Notes on a minibinder for an actinomycete sigma factor

The target is an RNA polymerase sigma factor from Actinomycetes, or possibly one domain of it; sigma factors guide RNA polymerase to promoters.

Target sequence: MTVEEFEEFYARTVARLTGQLFVMLGDLHEAQDVVQEAFVRAWSRRRQLDREGRPEAWIRTVAWRLAVSRWRGVRRTADAWRRSGVPPHAEAPGPESVALVEMLRALPLKQRRTLALYYVCDLTVEQIAAETGLAPTTVKTHLVRGRATLSHRLQDPRTEEGPRA

The site is a largely helical surface with a greasy middle. F22, V23, P95, V98, L100, V101 and L104 form its nonpolar core. To one side lie Y118, Y119, V120 and the acidic D122; further on, R147 sits near L150, S151, L154 and Q155. At the other edge are V14, A15, R16, Q32 and Q36, which mix small, polar and charged groups.

The binder is a 90-residue minibinder that meets this surface with two helices.

Starting binder sequence: MEEEEENEEEEEEEEEEEEKEKIKKLLAKLKEAKKEVEEIIKELEEEKKGADPKEKIQIEYQMEFLKGLKKMVDKLIKDEEEELKELEED

Structure prediction before any mutation:
């Protein structure tokens, strides 16, 4: 990919990829950070990126792996961070308060990723399996369990209290 | 014997009707969520008109997220409507 082709690819895809990672992660600032870093890494490989035929999926996978790595780091220091009372970052005002987003945040991270890949990215079970490295049966299990959890929370909001400011 | 067969049929019909009602309630909530998302998209579209270039970029990120949520809700509605239709065909 030339410099101009890479810049066009970035401009064409960055908002969509950030939105997809936002659904997966539940945090716009984190989604922006990991997507930007994934594009920085893609720049280093821009000459090879077209040959693989799925540059957008590559960016999404790298961004996801970056997010998981950051989650592991946060867990190692979670007690210190929680005691300080400082949130991981101040959220910009916007759509994060939609009830559906709050329910998505209650899902296990891998199930939320699978739902996003299926429902937002329009990937088939086989394509999700290829992108995630999960067995197709595991992908199906994640979809069934994630849908069941969403259905339960939508029908009975008393089961889970929403956050208060 | 014949009474037990009728009882099993009645229990099956009651369970089916309860499932249909759960699906109808879920559909109502999903349609409500879709309306909420669509309203926020409209608000962001208006905010974008008065925004400077950096603000427009941030609004576009938020709009892409909401479009993704709307797509998810639309597909969930479709899946539940298909399930309801299958139950009503019995």
């Amino acid at each position: 990919m030339t410099v101009e082709e890479f810049e066009e690819f970035y401009a064409r895809t960055v908002a969509r990829l950030t939105g997809q990672l936002f659904v997966m992660l539940g945090d716009l600032h984190e989604a922006q950070d990991v997507v930007q870093e994934a594009f920085v890494r893609a720049w280093s490989r821009r000459r090879q990126l077209d040959r693989e035929g799925r540059p957008e999926a590559w960016i999404r996978t790298v961004a996801w792996r970056l997010a998981v790595s950051r989650w592991r780091g946060v867990r190692r220091t979670a007690d210190a961070w929680r005691r300080s009372g400082v949130p991981p970052h101040a959220e910009a005002p916007g759509p994060e308060s939609v009830a559906l987003v709050e329910m998505l945040r209650a899902l296990p991270l891998k199930q939320r990723r699978t739902l996003a890949l299926y429902y937002v990215c329009d990937l088939t079970v086989e394509q999700i399996a290829a992108e995630t490295g999960l067995a197709p049966t595991t992908v199906k299990t994640h979809l069934v369990r994630g849908r069941a959890t969403l259905s339960h929370r939508l029908q009975d909001p008393r089961t889970e209290e929403g956050p208060r400011a | 014997m014949e009474e037990e067969e009728e009882n099993e049929e009645e229990e099956e019909e009651e369970e089916e009707e309860e499932e249909k009602e759960k699906i109808k309630k879920l559909l109502a909530k999903l349609k409500e969520a879709k309306k909420e998302v669509e309203e926020i998209i409209k608000e962001l579209e208006e905010e974008k008109k008065g925004a400077d270039p950096k603000e427009k970029i941030q609004i576009e990120y938020q709009m892409e997220f909401l479009k993704g949520l709307k797509k998810m809700v639309d597909k969930l509605i479709k899946d539940e409507e298909e399930e309801l239709k299958e139950l009503e065909e019995d």

In the starting model, the binder's first helix lays L26, K29 and L30 against target L154. Its second helix does most of the work: F65 and L69 face the nonpolar core, M72 reaches L104, L115 and Y119, K71 pairs with D122, and E80 pairs with R147. Structures and outcomes here are all computed: each effect is a score given to a modelled interface, and no experiment has confirmed any of them.

The first candidate carried the edit D79→N on the second helix. It is predicted to be tolerated, with binding about unchanged, so the starting design remained the current lead. D79 had hydrogen-bonded to target Y119, while N79 made no steady contact. That bond probably contributed little to the predicted binding.

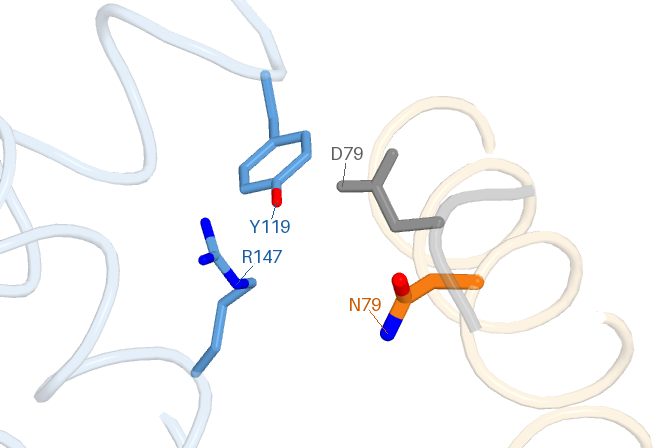
Close-up of D79→N with target residues Y119 and R147; the old side chain is gray, the new one orange and the target's residues blue. These views use one predicted model apiece and draw its polar contacts as dashes; the text goes by what most predictions agree on, which may be fewer bonds.

Next came F65→A, in the middle of the second helix. This candidate is predicted to bind far better, and it became the current lead. F65 had lain against target F22, V23, P95 and V101; A65 kept only F22 and P95. Nearby, Y61 gained a hydrogen bond to Q36, and Q62 and L69 gained contacts with L28 and F22. A small side chain may let the neighboring residues settle better here than a bulky ring does.

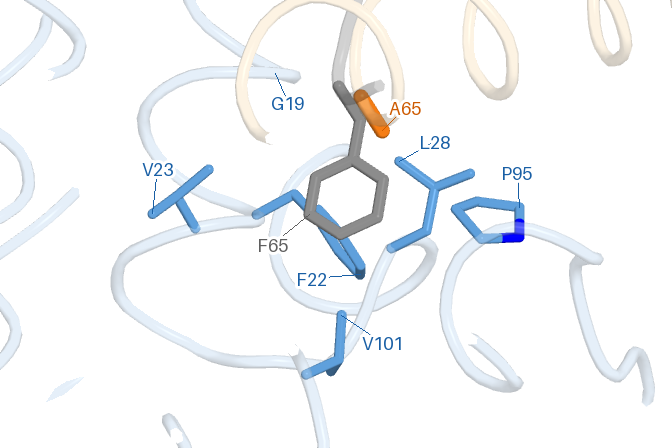
Close-up of F65→A with target residues G19, F22, V23, L28, P95 and V101.

K75→G followed, ten residues along the same helix. Predicted binding is stronger, and the edit was carried forward. K75 had touched Y119 and formed a salt bridge with D122; G75 has no side chain and made only slight contact with Y119. M72 gained A116 and D79 gained packing on Y119, but L26 lost Q155. These contacts don't clearly explain the gain, though K71 already pairs with D122, so the second lysine may have been redundant.

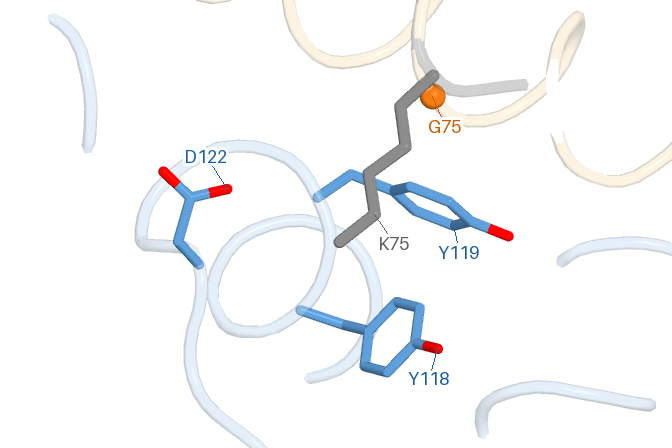
Close-up of K75→G with target residues Y118, Y119 and D122.

The edit Q62→E put a negative charge beside the target's P95. It is predicted to be tolerated, with no real change, and the current lead stayed. Q62 had touched L28 and P95, and E62 kept only P95. Neither side chain made a polar contact with the target, which may be why the added charge mattered little.

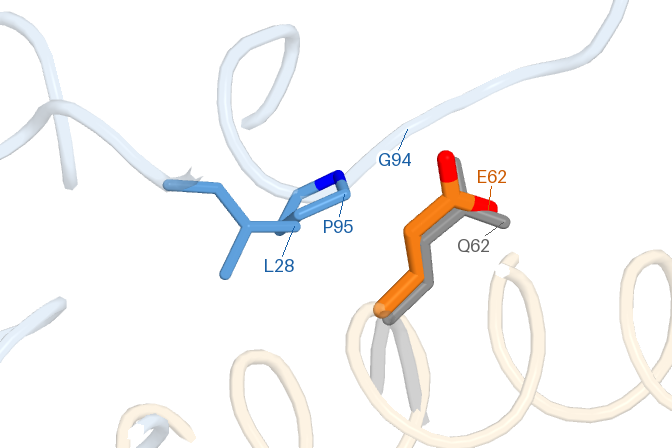
Close-up of Q62→E with target residues L28, G94 and P95.

With G68→Q, a long polar side chain replaced none at all. Predicted binding held level, and the edit was not adopted. G68 had come only marginally near V23 and V120; Q68 lay against G19 and V120, while L69 lost F22. The new contacts were perhaps offset by that loss.

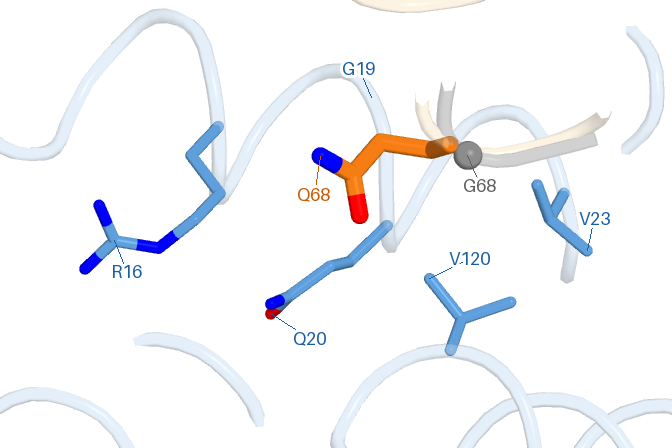
Close-up of G68→Q with target residues R16, G19, Q20, V23 and V120.

Another candidate returned to position 65 with A65→K. It is predicted to bind worse, so A65 was kept. K65 touched F22 and L28 but gave up P95. Q58 lost its hydrogen bond to Q32, and both Q62 and L66 lost P95, although L69 gained L100. A long, charged side chain probably suits this mostly nonpolar patch poorly.

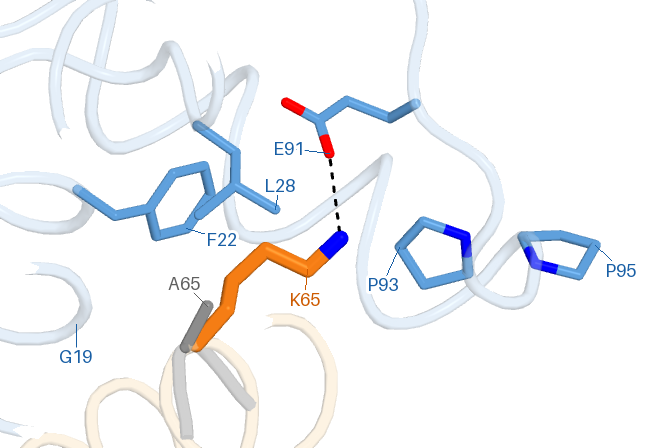
Close-up of A65→K with target residues G19, F22, L28, E91, P93 and P95.

L76→I exchanged one nonpolar side chain for another of the same size. The edit is predicted to be tolerated, leaving the current lead in place. Both L76 and I76 packed against Y119. Elsewhere, L26 gained L150 while L69 and V73 gained L100, but K22 lost its backbone hydrogen bond to Q155 and L30 lost L154. The similar size and polarity fit the flat result.

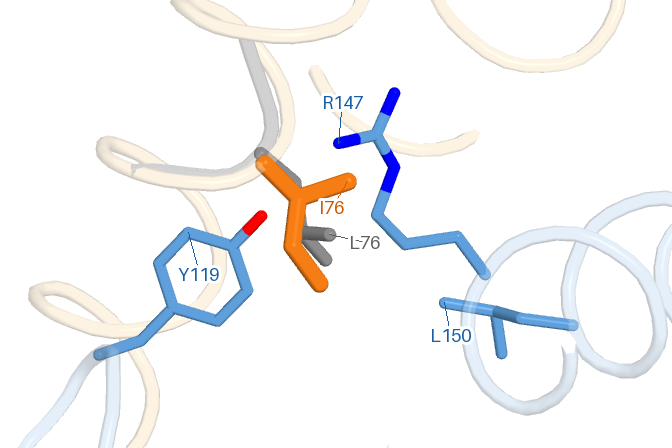
Close-up of L76→I with target residues Y119, R147 and L150.

On the first helix, L26→M was tried. Predicted binding was about the same, and L26 stayed. Leucine had rested on S151 and L154; methionine kept both and added L150. Both are nonpolar side chains of moderate size, and the extra contact brought no visible benefit.

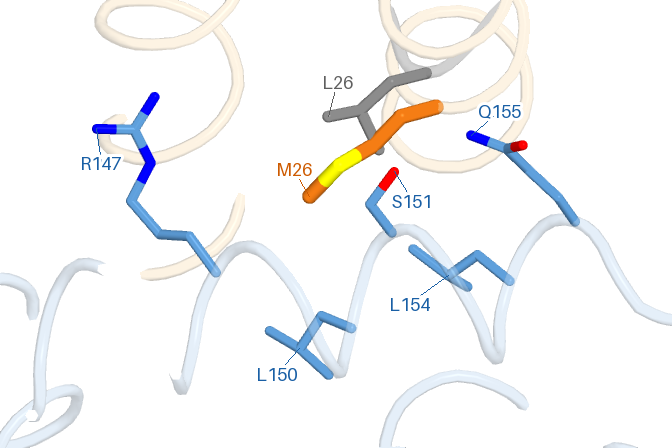
Close-up of L26→M with target residues R147, L150, S151, L154 and Q155.

E43→T, near the far end of the first helix, is also predicted to be tolerated, and the current lead did not change. E43 had only grazed P93, and T43 made no steady contact. With so little interaction to lose, a flat outcome is unsurprising.

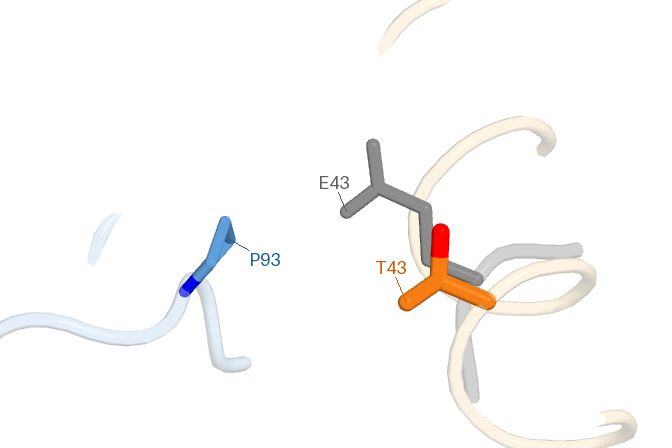
Close-up of E43→T with target residue P93.

E80→D shortened an acidic side chain on the second helix. The prediction is essentially unmoved, so E80 remained. Both versions formed a salt bridge with target R147, which suggests that the negative charge matters more than the length here.

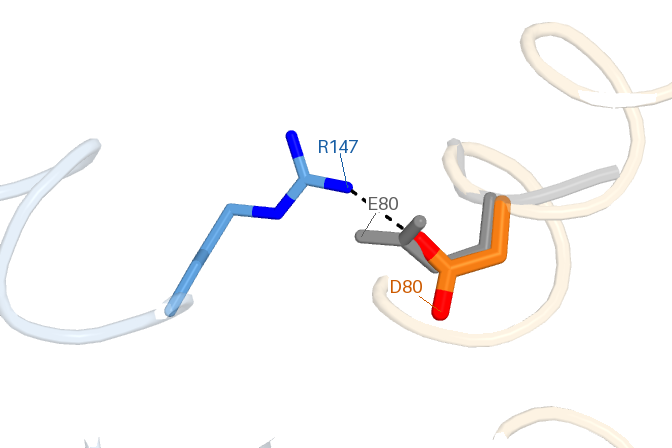
Close-up of E80→D with target residue R147.

One candidate combined four edits: L26→F, I40→L, M72→L and L76→I. Together they are predicted to be advantageous, and all four were carried into the current lead. F26 kept S151 and L154 and added L150. I76 kept Y119 and added R147. L72 held L104, L115 and Y119 but gave up V23, A116 and V120, while L40 lost the packing on P93 and G94 that I40 had made. K22 lost its backbone bond to Q155. L76→I had been neutral alone, and the other three had not been tested singly, so the gain can't be assigned; the larger aromatic ring at 26 is one possible source.

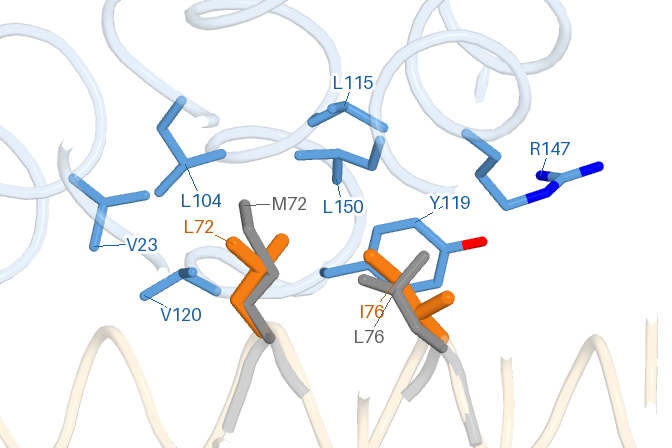
Close-up of M72→L and L76→I with target residues V23, L104, L115, Y119, V120, R147 and L150.

E3→M lies near the start of the first helix. It is predicted to be tolerated, and the lead stood. Neither E3 nor M3 made steady contact with the target, so little effect would be expected from either side chain.

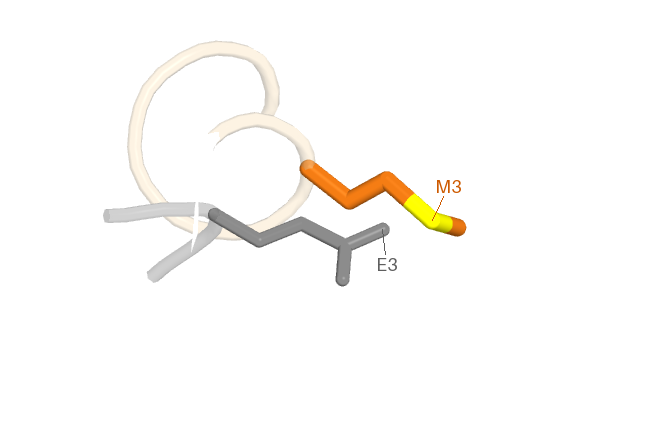
Close-up of E3→M, with the old binder laid onto the new pose and no target residue close enough to be drawn.

K22→R kept a positive charge on the first helix. Predicted binding stayed level, and K22 was retained. K22 had come only loosely near Q155, whereas R22 made a hydrogen bond to it through its backbone. Because that bond does not use the side chain, it says little in favor of arginine itself.

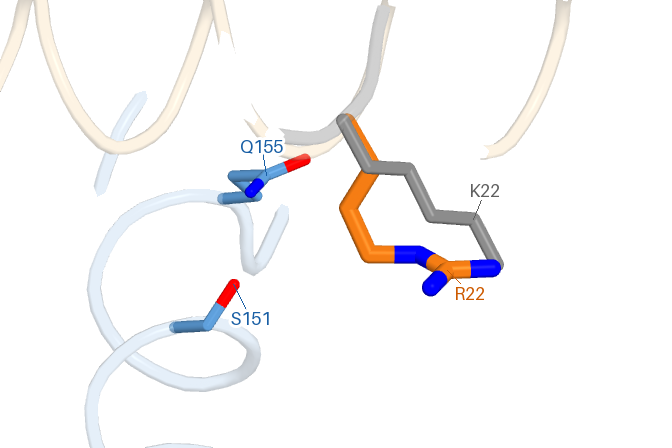
Close-up of K22→R with target residues S151 and Q155.

A second group of four joined A33→N, L66→I, L69→Y and D79→E. This candidate is predicted to bind worse, and none of its edits was kept. N33 packed on L100, I66 held P95, and E79 added a bond to Y118 and a salt bridge with R147. Y69, however, lost F22 and V98 while gaining L104. Added polar contacts did not rescue the group. The poorer coverage of the nonpolar core by Y69 may have contributed, but no single edit was isolated.

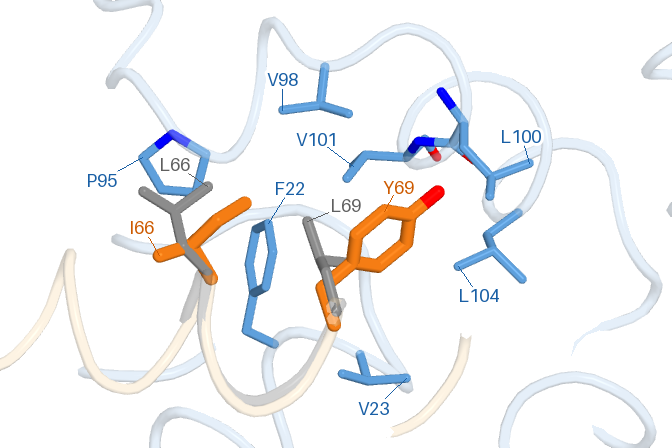
Close-up of L69→Y and L66→I with target residues F22, V23, P95, V98, L100, V101 and L104.

Then M1→G, K29→E, L40→A and Q58→M were made together. The set is predicted to be tolerated, with the current lead unchanged. G1, like M1, touched nothing steadily; E29 still packed on L154; A40 stayed loosely near V98. M58 lost the hydrogen bond to Q32, and L69 lost V98. The group's flat result suggests that these positions are forgiving, though opposing effects could have cancelled.

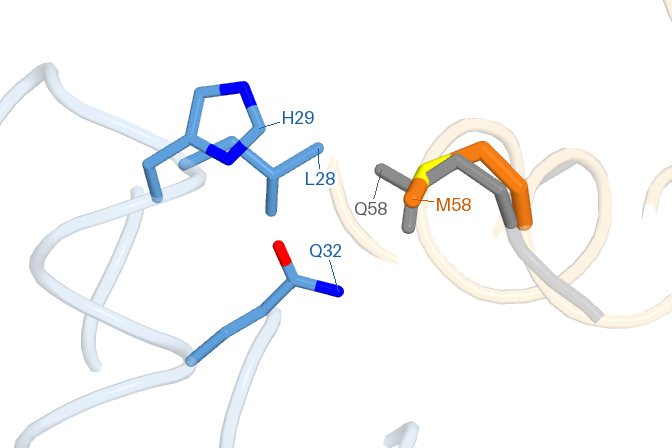
Close-up of Q58→M with target residues L28, H29 and Q32.

The following candidate combined F26→L, E64→R, K71→L and I76→K. It is predicted to bind far worse, and the lead was kept. The model did not settle on a reliable binding arrangement, so the new contacts can't be read. What was at stake is clearer: F26 on L150, S151 and L154; E64 on A15; I76 on Y119 and R147; and K71, which paired with D122 and hydrogen-bonded to the backbone of V120. Leucine at 71 can't keep that charge pairing, which may be part of the damage, but the edits were not separated.

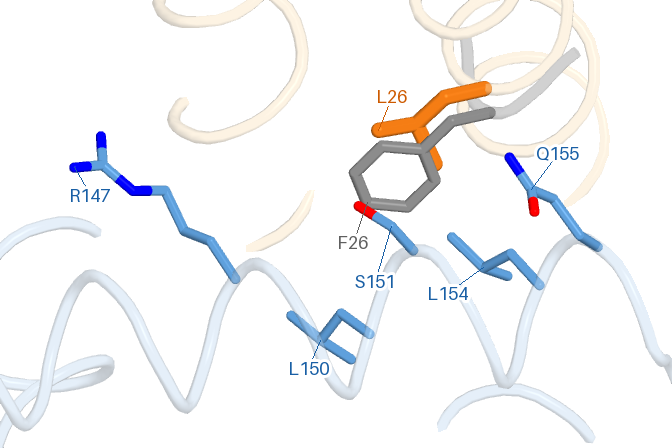
Close-up of F26→L with target residues R147, L150, S151, L154 and Q155.

F26→K, L66→W, L69→K and K71→R were also tried as a set. Predicted binding is far weaker, so the lead stood again. K26 lost L150. W66 left P95 for F22, V98 and V101, and K69 placed a charge among F22, V23, L100 and L104. R71 kept its positive charge but lost both the salt bridge with D122 and the bond to V120's backbone. Charge in the nonpolar core is a plausible cause, though the blame can't be divided among the four.

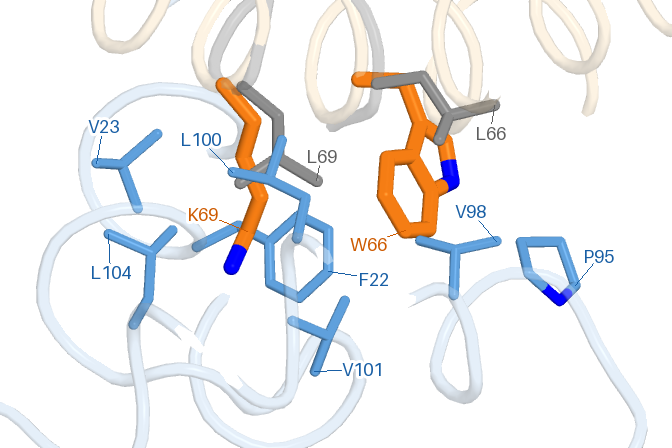
Close-up of L69→K and L66→W with target residues F22, V23, P95, V98, L100, V101 and L104.

Y61→F removed a single hydroxyl group from the second helix. The edit is predicted to be tolerated, and Y61 was kept. F61 still lay against V14, A15, T18 and Q32 but lost the hydrogen bond to Q36. The aromatic ring probably matters more than that bond.

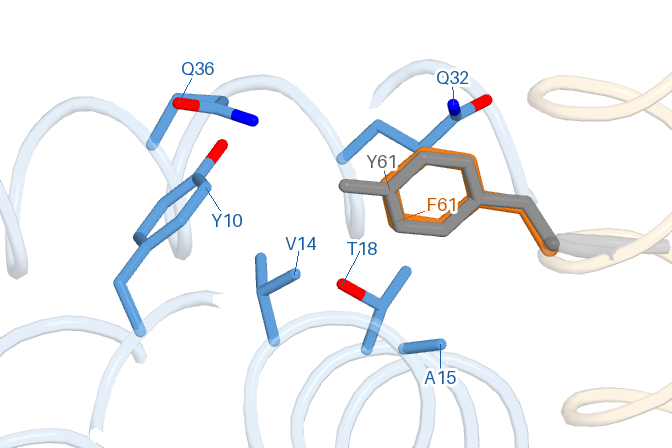
Close-up of Y61→F with target residues Y10, V14, A15, T18, Q32 and Q36.

The best design overall was therefore the lead carrying F65→A, K75→G, L26→F, I40→L, M72→L and L76→I. It is predicted to bind far better than the starting design, and the model is confident in its pose.

Final binder sequence: MEEEEENEEEEEEEEEEEEKEKIKKFLAKLKEAKKEVEELIKELEEEKKGADPKEKIQIEYQMEALKGLKKLVDGIIKDEEEELKELEED

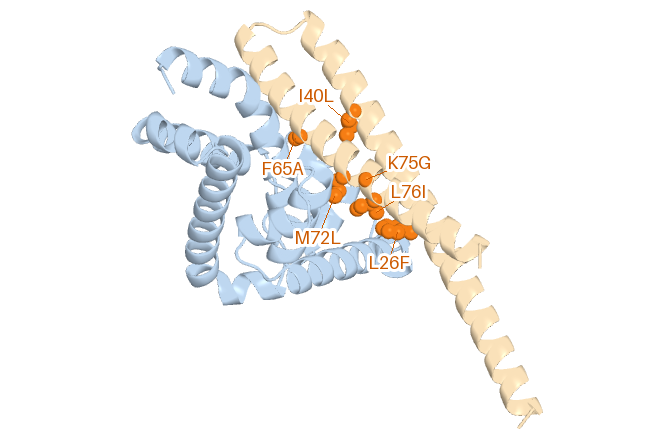
The whole final complex, with the target pale blue, the binder pale orange and the side chains that differ from the start shown as orange spheres.

Taken together, the predictions favor a binder whose second helix covers the target's nonpolar core without crowding it. Position 65 wants a small side chain: alanine outscored both phenylalanine and lysine. Position 69 seems to want leucine, and position 66 a nonpolar side chain of modest size, although their replacements were tested only in groups. Position 72 accepts leucine or methionine, and 76 leucine or isoleucine; lysine at 76 appeared only in a group that did badly.

On the first helix, position 26 favors a nonpolar side chain against L150, S151 and L154. Leucine and methionine scored alike, and phenylalanine came in with a favorable group. For charge, lysine at 71 looks worth keeping opposite D122, since both groups that replaced it fell sharply, but neither proves the point alone. An acid at 80 suits R147, whether glutamate or aspartate. Position 75 does better with glycine than with lysine, for reasons the contacts leave open.

Polar bonds at the rim seem less decisive: losing those made by D79 or Y61 cost little in the predictions. The main things to avoid are bulk or charge at 65 and, more tentatively, charge at 69 and loss of the lysine at 71.